# Side-chain edits in a minibinder against a colanic acid biosynthesis acetyltransferase

The target is a bacterial acetyltransferase of colanic acid biosynthesis. The site is a largely hydrophobic, mostly helical surface near the N-terminus of the chain shown, and an 85-residue minibinder covers it with six β-strands.

Target sequence: MRLVWRIVWLLAYRPSPKVFHGWRRLLLRGFGAKIAKDAYTHPSVKIWAPWNLEMGSLSCLGPDVDCYSVDRIVIAPRAVVSQYSFLCTATHDYRVASRPVVTSPIVIRERAWVAADAFIGPGVTIGEGAVVGARSSVYRDVEPWTIVAGNPARILKNYTHTADRESR

Starting binder: DDNDDYSNATVTEIDAKEGDEKLHAIRYIFYDEDGNFVTVIKIYDEDGNLIFRLRMVLAKDGIVLHTEMWMDGDKVEEYTNTAPN

In silico complex, binder last:
């Protein structure tokens, strides 16, 4: 299944024109992905295993994102992963001589924004409305409505965008 | 599927491997009688068995009119869009 997907990615997915949104979504769904009808993936996105990918309404994977779905990756509604970012669900256990592969899922919650060229490590949850700054490396969960940046990523600030909204 | 005429198709063949698994793939690209863009991909194992087949039919504007996907003895997906108007 994995090698079949690599072939289909090479022959059908990657060469698709950018505007062929339905084409790419049907290919991903055919290989077991859960893709909302208005989710967007750029043709250059690498997807390790579509059967481990879930993308919610209006979510986006930008150009040259490495969606390394050895384990589950969930991109919740309205979440955006910008170009060149690496969602890495797999590592090796350095404590064991054989260095076996270990995996843990990644969850990008609603409205979260992973900016360009960021690294998201195995098992990380990016909380609702959180922002990961460009070129950051994230190894720990990010709380909702929190901006982090750096390598390793650190909290820059917490915010609430509803402070002046009519929800009062 | 086997009703398709490949005599004027653009044909691409590749061999792929991962570990000990080796597959052979053929992609056919052609236009049907209505001028729609058709892509057929067939993937074979080392023994020559067909293990995957995809057929997609697109209108010139990129709207998917029909998709068939077959994997290893099972039809996994079939979609047909009705023409506008």
């Amino acid at each position: 299944m994995r090698l079949v997907w690599r072939i289909v990615w090479l022959l059908a997915y990657r060469p698709s024109p950018k505007v062929f949104h339905g084409w790419r979504r049907l290919l991903l769904r055919g290989f077991g992905a859960k893709i909302a009808k208005d989710a967007y993936t750029h043709p250059s996105v690498k997807i390790w295993a579509p059967w481990n990918l879930e993308m919610g309404s209006l979510s986006c994977l930008g150009p040259d994102v490495d969606c390394y779905s050895v384990d589950r990756i969930v991109i919740a509604p309205r979440a955006v992963v910008s170009q060149y970012s690496f969602l890495c669900t797999a590592t090796h256990d350095y404590r064991v001589a054989s260095r076996p592969v270990v995996t843990s899922p990644i969850v990008i919650r609603e409205r979260a924004w992973v900016a360009a060229d960021a690294f998201i490590g195995p098992g990380v949850t990016i909380g609702e409305g959180a922002v990961v700054g460009a070129r950051s490396s994230v190894y720990r969960d990010v709380e909702p409505w929190t901006i982090v940046a750096g390598n390793p990523a650190r909290i820059l600030k917490n915010y609430t965008h509803t402070a002046d909204r009519e929800s009062r | 599927d086997d009703n398709d005429d490949y005599s004027n198709a653009t044909v691409t063949e590749i061999d792929a491997k991962e570990g000990d698994e080796k597959l052979h793939a053929i992609r056919y690209i052609f236009y049907d009688e209505d001028g729609n863009f058709v892509t057929v991909i067939k993937i074979y194992d080392e023994d020559g068995n067909l293990i995957f087949r995809l057929r997609m039919v697109l209108a010139k504007d990129g709207i998917v009119l029909h998709t068939e996907m077959w994997m290893d003895g099972d039809k996994v997906e079939e979609y047909t869009n009705t023409a506008p108007n």

All structures, and all judgements of whether binding rises, falls or holds, come from computation rather than measurement. Each variant is compared with the parent sequence, the best design up to that point, and its edits are carried forward only where stated. Edits always refer to binder residues.

## The target's N-terminal helix and its neighbours

Ala16Glu+Leu23Tyr+Arg27Lys gives a large predicted loss. Glu16, on strand 1, forms a salt bridge with target Arg6 but gives up alanine's contact with target Leu3. Tyr23 and Lys27 keep their predecessors' partners, while binder Ile14 and Glu21 lose target Ile7 and Leu3, respectively. The new ion pair may not compensate for disturbed hydrophobic packing.

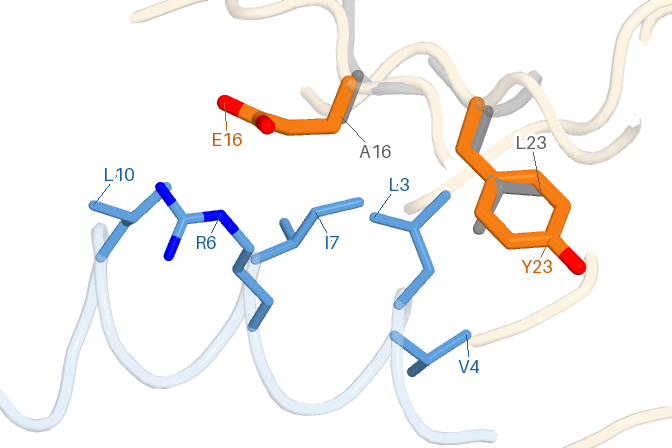
Ala16Glu and Leu23Tyr near target Leu3, Arg6 and Ile7, with old side chains gray, new ones orange and target residues blue. The close-ups each come from a single predicted structure, whose polar contacts are dashed; the discussion ignores those that don't recur across predictions.

With Lys17Glu+Val57Gln+Met71Tyr, predicted affinity is essentially unchanged. Position 17 hydrogen-bonds to target Arg6 through its backbone, which may explain why charge reversal is tolerated. Position 57 has no lasting target contact, and Tyr71 trades contact with target Phe31 for a hydrogen bond to the backbone of target Met1.

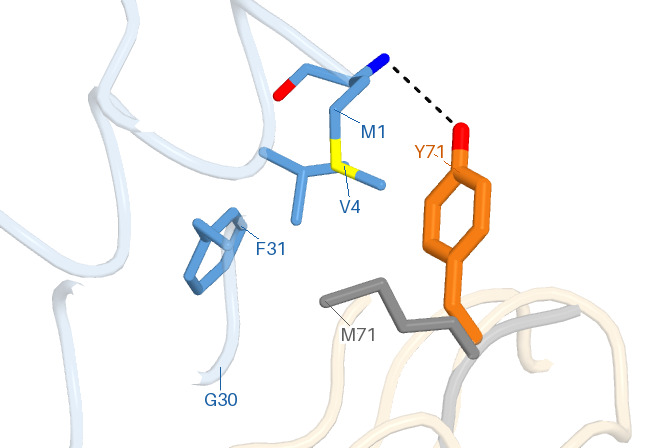
Met71Tyr beside target Met1 and Phe31.

Ile43Tyr+Phe52Ile+Met71Leu is predicted to diminish binding sharply. The original side chains cover target Met1, Val4, Ile7, Val8 and Phe31. The variant cannot be placed reliably on the target, so its contacts offer no explanation.

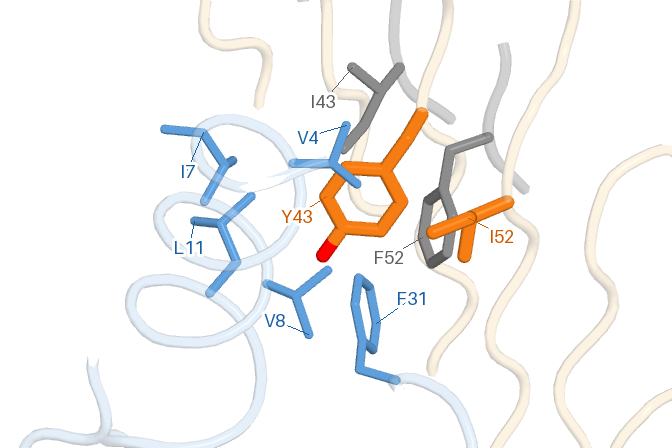
Ile43Tyr and Phe52Ile near target Val4, Ile7, Val8 and Phe31.

For Ala16Val+Glu21Leu+Phe52Asp, predicted affinity is much lower. Val16 and Leu21 retain the earlier contacts, but Asp52, on strand 4, keeps target Val4 while losing Val8 and Phe31. Binder Ile14 also shifts from target Ile7 to Leu10, so altered packing at either place could contribute.

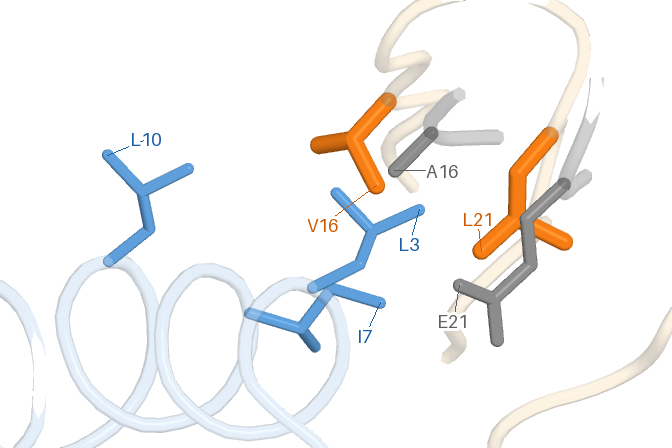
Ala16Val and Glu21Leu near target Leu3, Ile7 and Leu10.

Glu18Ile+Ile41Thr+Val64Lys produces a large predicted loss. No dependable bound arrangement emerges. The edits remove the carboxylate that pairs with target Arg2 and Arg6, and put polar groups where hydrophobic side chains met target Leu11, Trp23 and Leu26; any of these could matter.

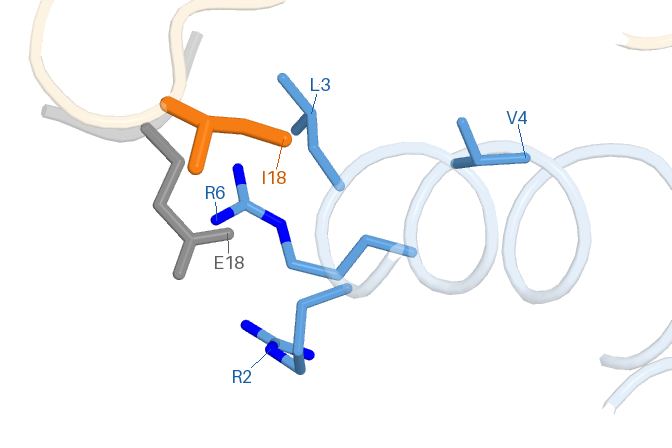
Glu18Ile near target Arg2, Leu3 and Arg6, with the variant superposed on the parent's pose.

## The central strands and the flanks of the sheet

Predicted affinity is lower for Leu54Met+Leu58Glu+Glu77Asp. Met54 adds target Val8 to its Leu27 contact, but Glu58 keeps only Phe20 of the target's aromatic Phe20 and Trp23 pair. The shorter Asp77 loses the hydrogen bond to the backbone of target Gly30. These losses plausibly outweigh the added contact.

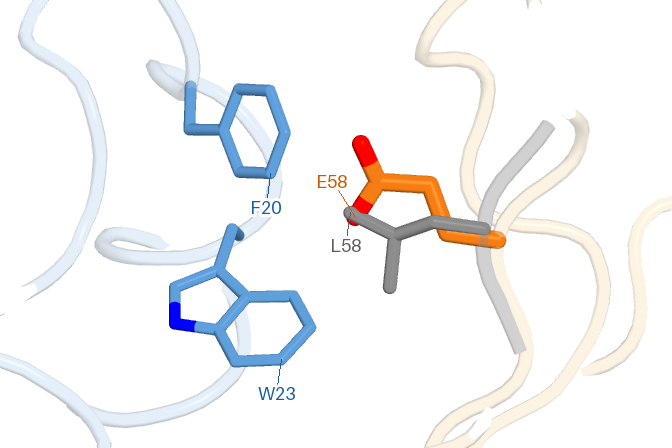
Leu58Glu beside target Phe20 and Trp23.

Glu18Asn+Ile43Ala+Phe52Met is predicted to diminish binding greatly. Neutral Asn18 lacks the salt bridges to target Arg2 and Arg6. Ala43, on strand 3, only grazes target Ile7 where isoleucine covered Val4 and Ile7, and Met52 reaches target Val4 alone. Both charge pairing and hydrophobic burial appear weakened.

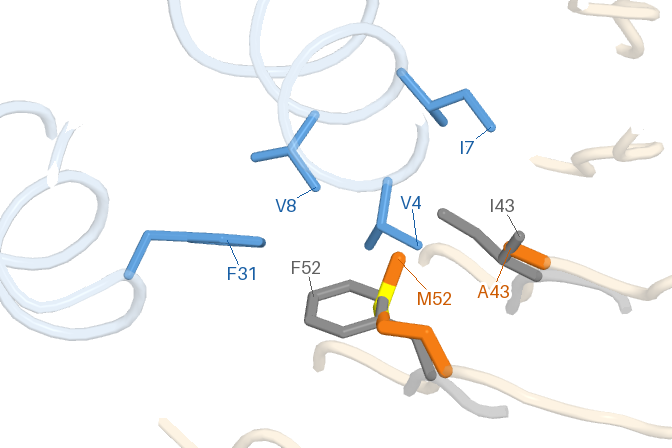
Phe52Met and Ile43Ala near target Val4, Ile7, Val8 and Phe31.

Ala16Lys+Ile43Leu+Met71Asn brings a predicted loss. Lys16 leaves target Leu3 and places a positive charge near target Arg6, probably a repulsive arrangement. Leu43 preserves isoleucine's contacts, whereas Asn71 loses target Phe31 and scarcely reaches Met1.

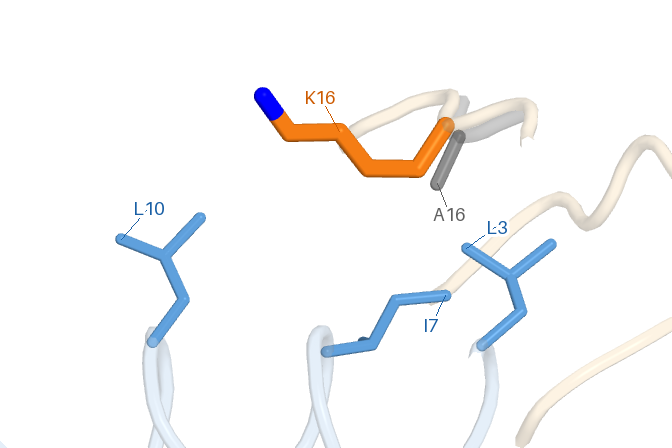
Ala16Lys near target Leu3, Ile7 and Leu10.

Leu23Gln+Leu54Gln+Gly62Leu has lower predicted affinity. Gln23, on strand 2, loses target Val4, and Gln54 only brushes target Leu27, against which leucine rested. Leu62 makes fuller contact with target Phe20, apparently too little to offset polar amides on a nonpolar surface.

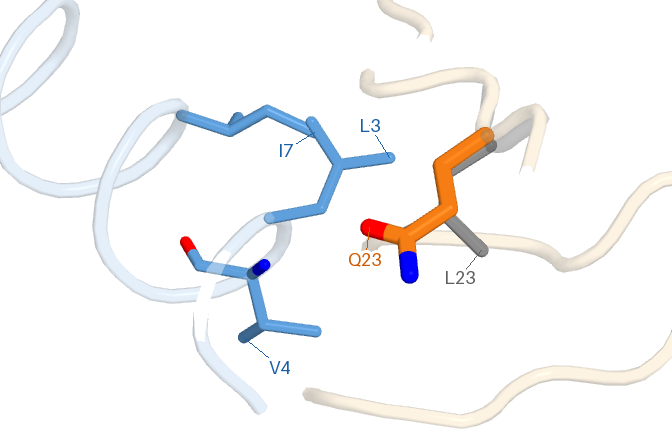
Leu23Gln facing target Leu3, Val4 and Ile7.

For Ile14Glu+Leu23Ala+Ile51Phe, the predicted loss is large. Glu14 exchanges target Ile7 and Leu11 for Leu10, and Ala23 is too short to cover target Leu3, Val4 and Ile7. Phe51 settles against target Val4, but binder Ala16 and Glu21 both lose target Leu3, suggesting a looser fit along this helix.

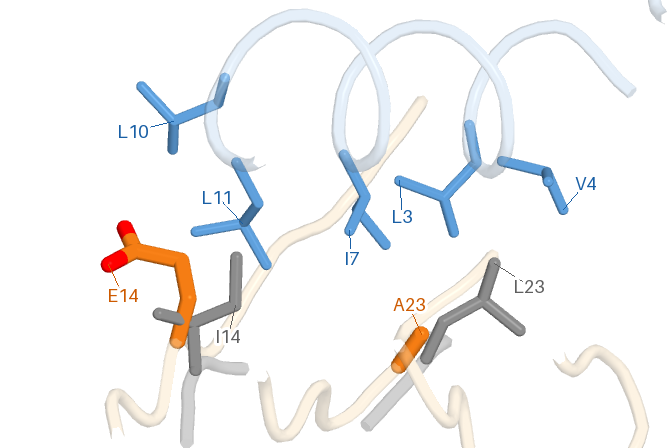
Leu23Ala and Ile14Glu near target Leu3, Val4, Ile7, Leu10 and Leu11.

## Around target Leu11 and Trp23

Lys17Phe+Arg27Gly+Met56Leu gives much lower predicted affinity. Phe17 keeps its backbone hydrogen bond, and Leu56 still meets target Trp23 and Leu27. The clearest change is at Gly27, which loses arginine's packing against target Leu11 and its hydrogen bond to that residue's backbone. Glycine may also destabilize the strand.

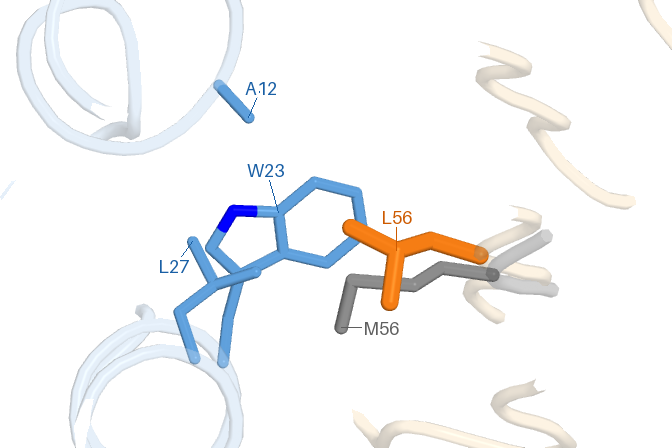
Met56Leu near target Ala12, Trp23 and Leu27.

Glu21Ile+Arg27Trp+Leu58Met is predicted to diminish binding substantially. Ile21 retains target Leu3, but Trp27 lies against target Leu11 without the hydrogen bond, and Met58 loses target Trp23. Contacts with Trp23 and Leu27 of the target are reshuffled among other binder residues, so the effect may extend beyond the edited positions.

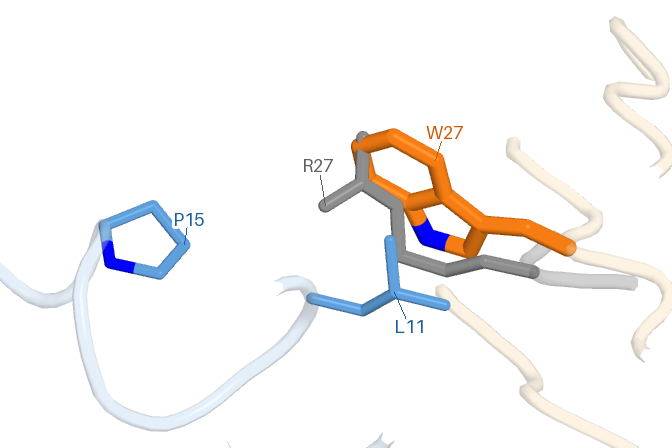
Arg27Trp beside target Leu11 and Pro15.

A predicted loss follows Ile43Asp+Met56Tyr+Glu77Leu. Asp43 makes only marginal contact with target Val4 and Ile7, nonpolar partners ill suited to a carboxylate. Tyr56 keeps target Trp23 but loses Leu27, and Leu77 swaps the hydrogen bond with target Gly30 for contact with Leu26.

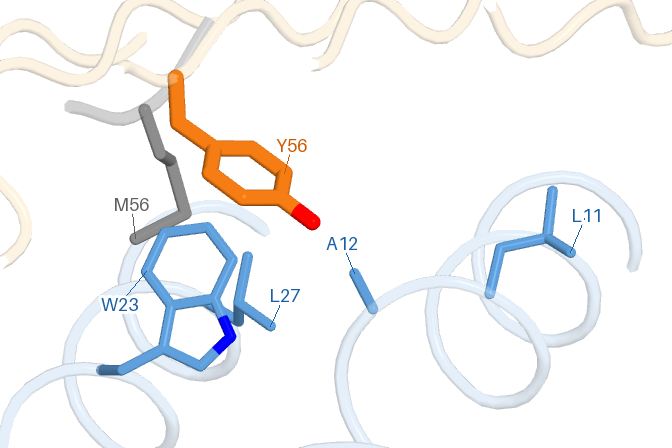
Met56Tyr near target Trp23 and Leu27.

With Ile14Val+Glu18Asp+Arg27Glu, predicted affinity is lower. Val14 keeps target Leu11 but not Ile7. Asp18 retains its charge yet loses the salt bridges to target Arg2 and Arg6, suggesting that glutamate's length matters. Glu27 cannot donate arginine's hydrogen bond to the backbone of target Leu11.

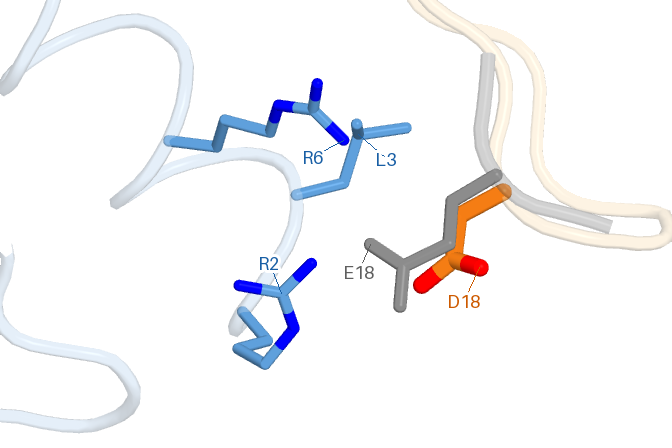
Glu18Asp near target Arg2, Leu3 and Arg6.

Thr39Leu+Ile51Val+Glu68Met is predicted to boost binding, and becomes the parent sequence. On strand 3, threonine contacted only target Trp23; the larger, nonpolar Leu39 also reaches target Ala12, and binder Phe37 now meets Trp23. Neither Val51 nor Met68 has a persistent target contact. Better burial around Trp23 is a likely explanation, although no variant isolates it.

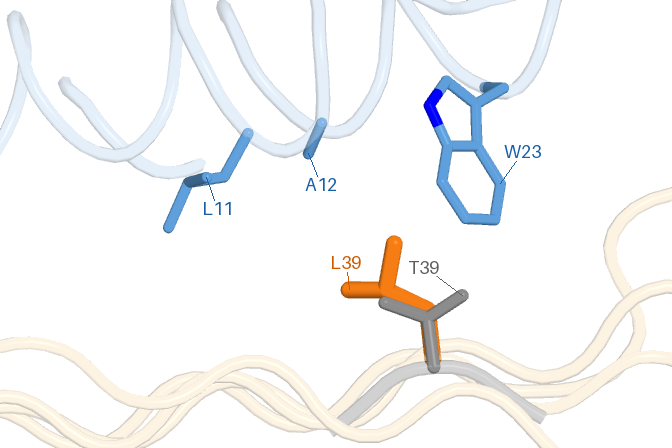
Thr39Leu near target Leu11, Ala12 and Trp23.

## Target Leu26 to Phe31

On this parent, Phe52Glu+Thr67Gln+Glu77Tyr leaves predicted affinity about level, and is not carried forward. Glu52 loses target Val8 and Phe31, but binder Leu54 picks up Val8. Gln67 hydrogen-bonds to the backbone of target Leu26, which threonine only skimmed, and Tyr77 adds target Arg29 to its Gly30 contact. These additions may balance the missing ring, and they caution against blaming earlier losses on position 52 alone.

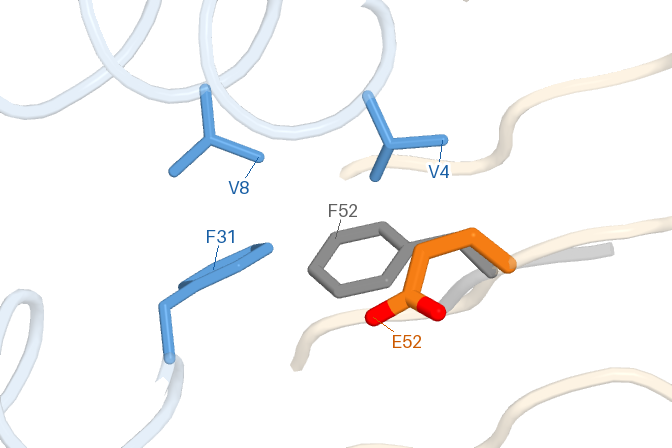
Phe52Glu near target Val4, Val8 and Phe31.

His66Met+Asn81Glu+Pro84Lys yields a predicted gain, and is carried forward. None of the replaced residues had a lasting target contact. Met66, on strand 5, now lies against target Leu26 and Leu27, while Glu81, on strand 6, contacts target Leu26 and forms a salt bridge with Arg29. Lys84 just reaches target Gly22. Binder Met68 takes over target Gly30 and Phe31 from binder Met69, and binder Leu58 loses target Trp23. Added hydrophobic cover and charge pairing probably both contribute.

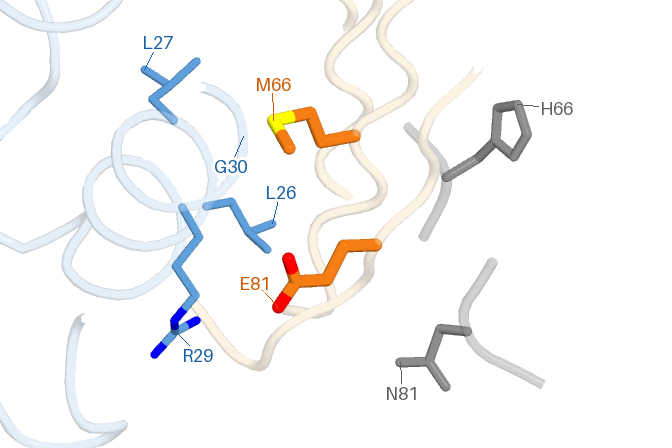
His66Met and Asn81Glu near target Leu26, Leu27 and Arg29, with the earlier binder superposed on the new pose.

## The assembled interface

The best design carries Thr39Leu+Ile51Val+His66Met+Glu68Met+Asn81Glu+Pro84Lys. Its predicted affinity is much higher than that of the starting binder, and its interface is modelled with confidence.

Final binder: DDNDDYSNATVTEIDAKEGDEKLHAIRYIFYDEDGNFVLVIKIYDEDGNLVFRLRMVLAKDGIVLMTMMWMDGDKVEEYTETAKN

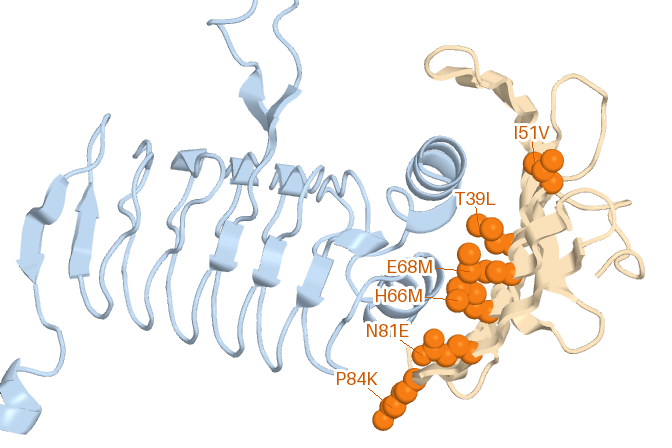
The final complex, with the target pale blue, the binder pale orange and side chains that differ from the start as orange spheres.

Because edits came in groups, preferences at single positions remain inferences. The predictions favor continuous hydrophobic cover across the site. Binder Ile14, Ala16, Leu23, Ile41 and Ile43 supply mostly mid-sized aliphatic groups for target Leu3, Val4, Ile7 and Leu11. Binder Phe37, Leu39, Leu54, Met56, Leu58, Val64, Met66 and Met68 extend nonpolar contact over target Phe20, Trp23, Leu26, Leu27 and Phe31. Binder Phe52 contributes too, but appears replaceable when other contacts compensate.

Among polar contacts, the predictions favor glutamate at binder position 18 for target Arg2 and Arg6, glutamate at 81 for target Arg29, and arginine at 27 for the backbone of target Leu11. They disfavor small or polar replacements at binder positions 14, 23 and 43, bulkier or charged residues at 16, and edits that remove the salt bridges at 18 or the hydrogen bond at 27.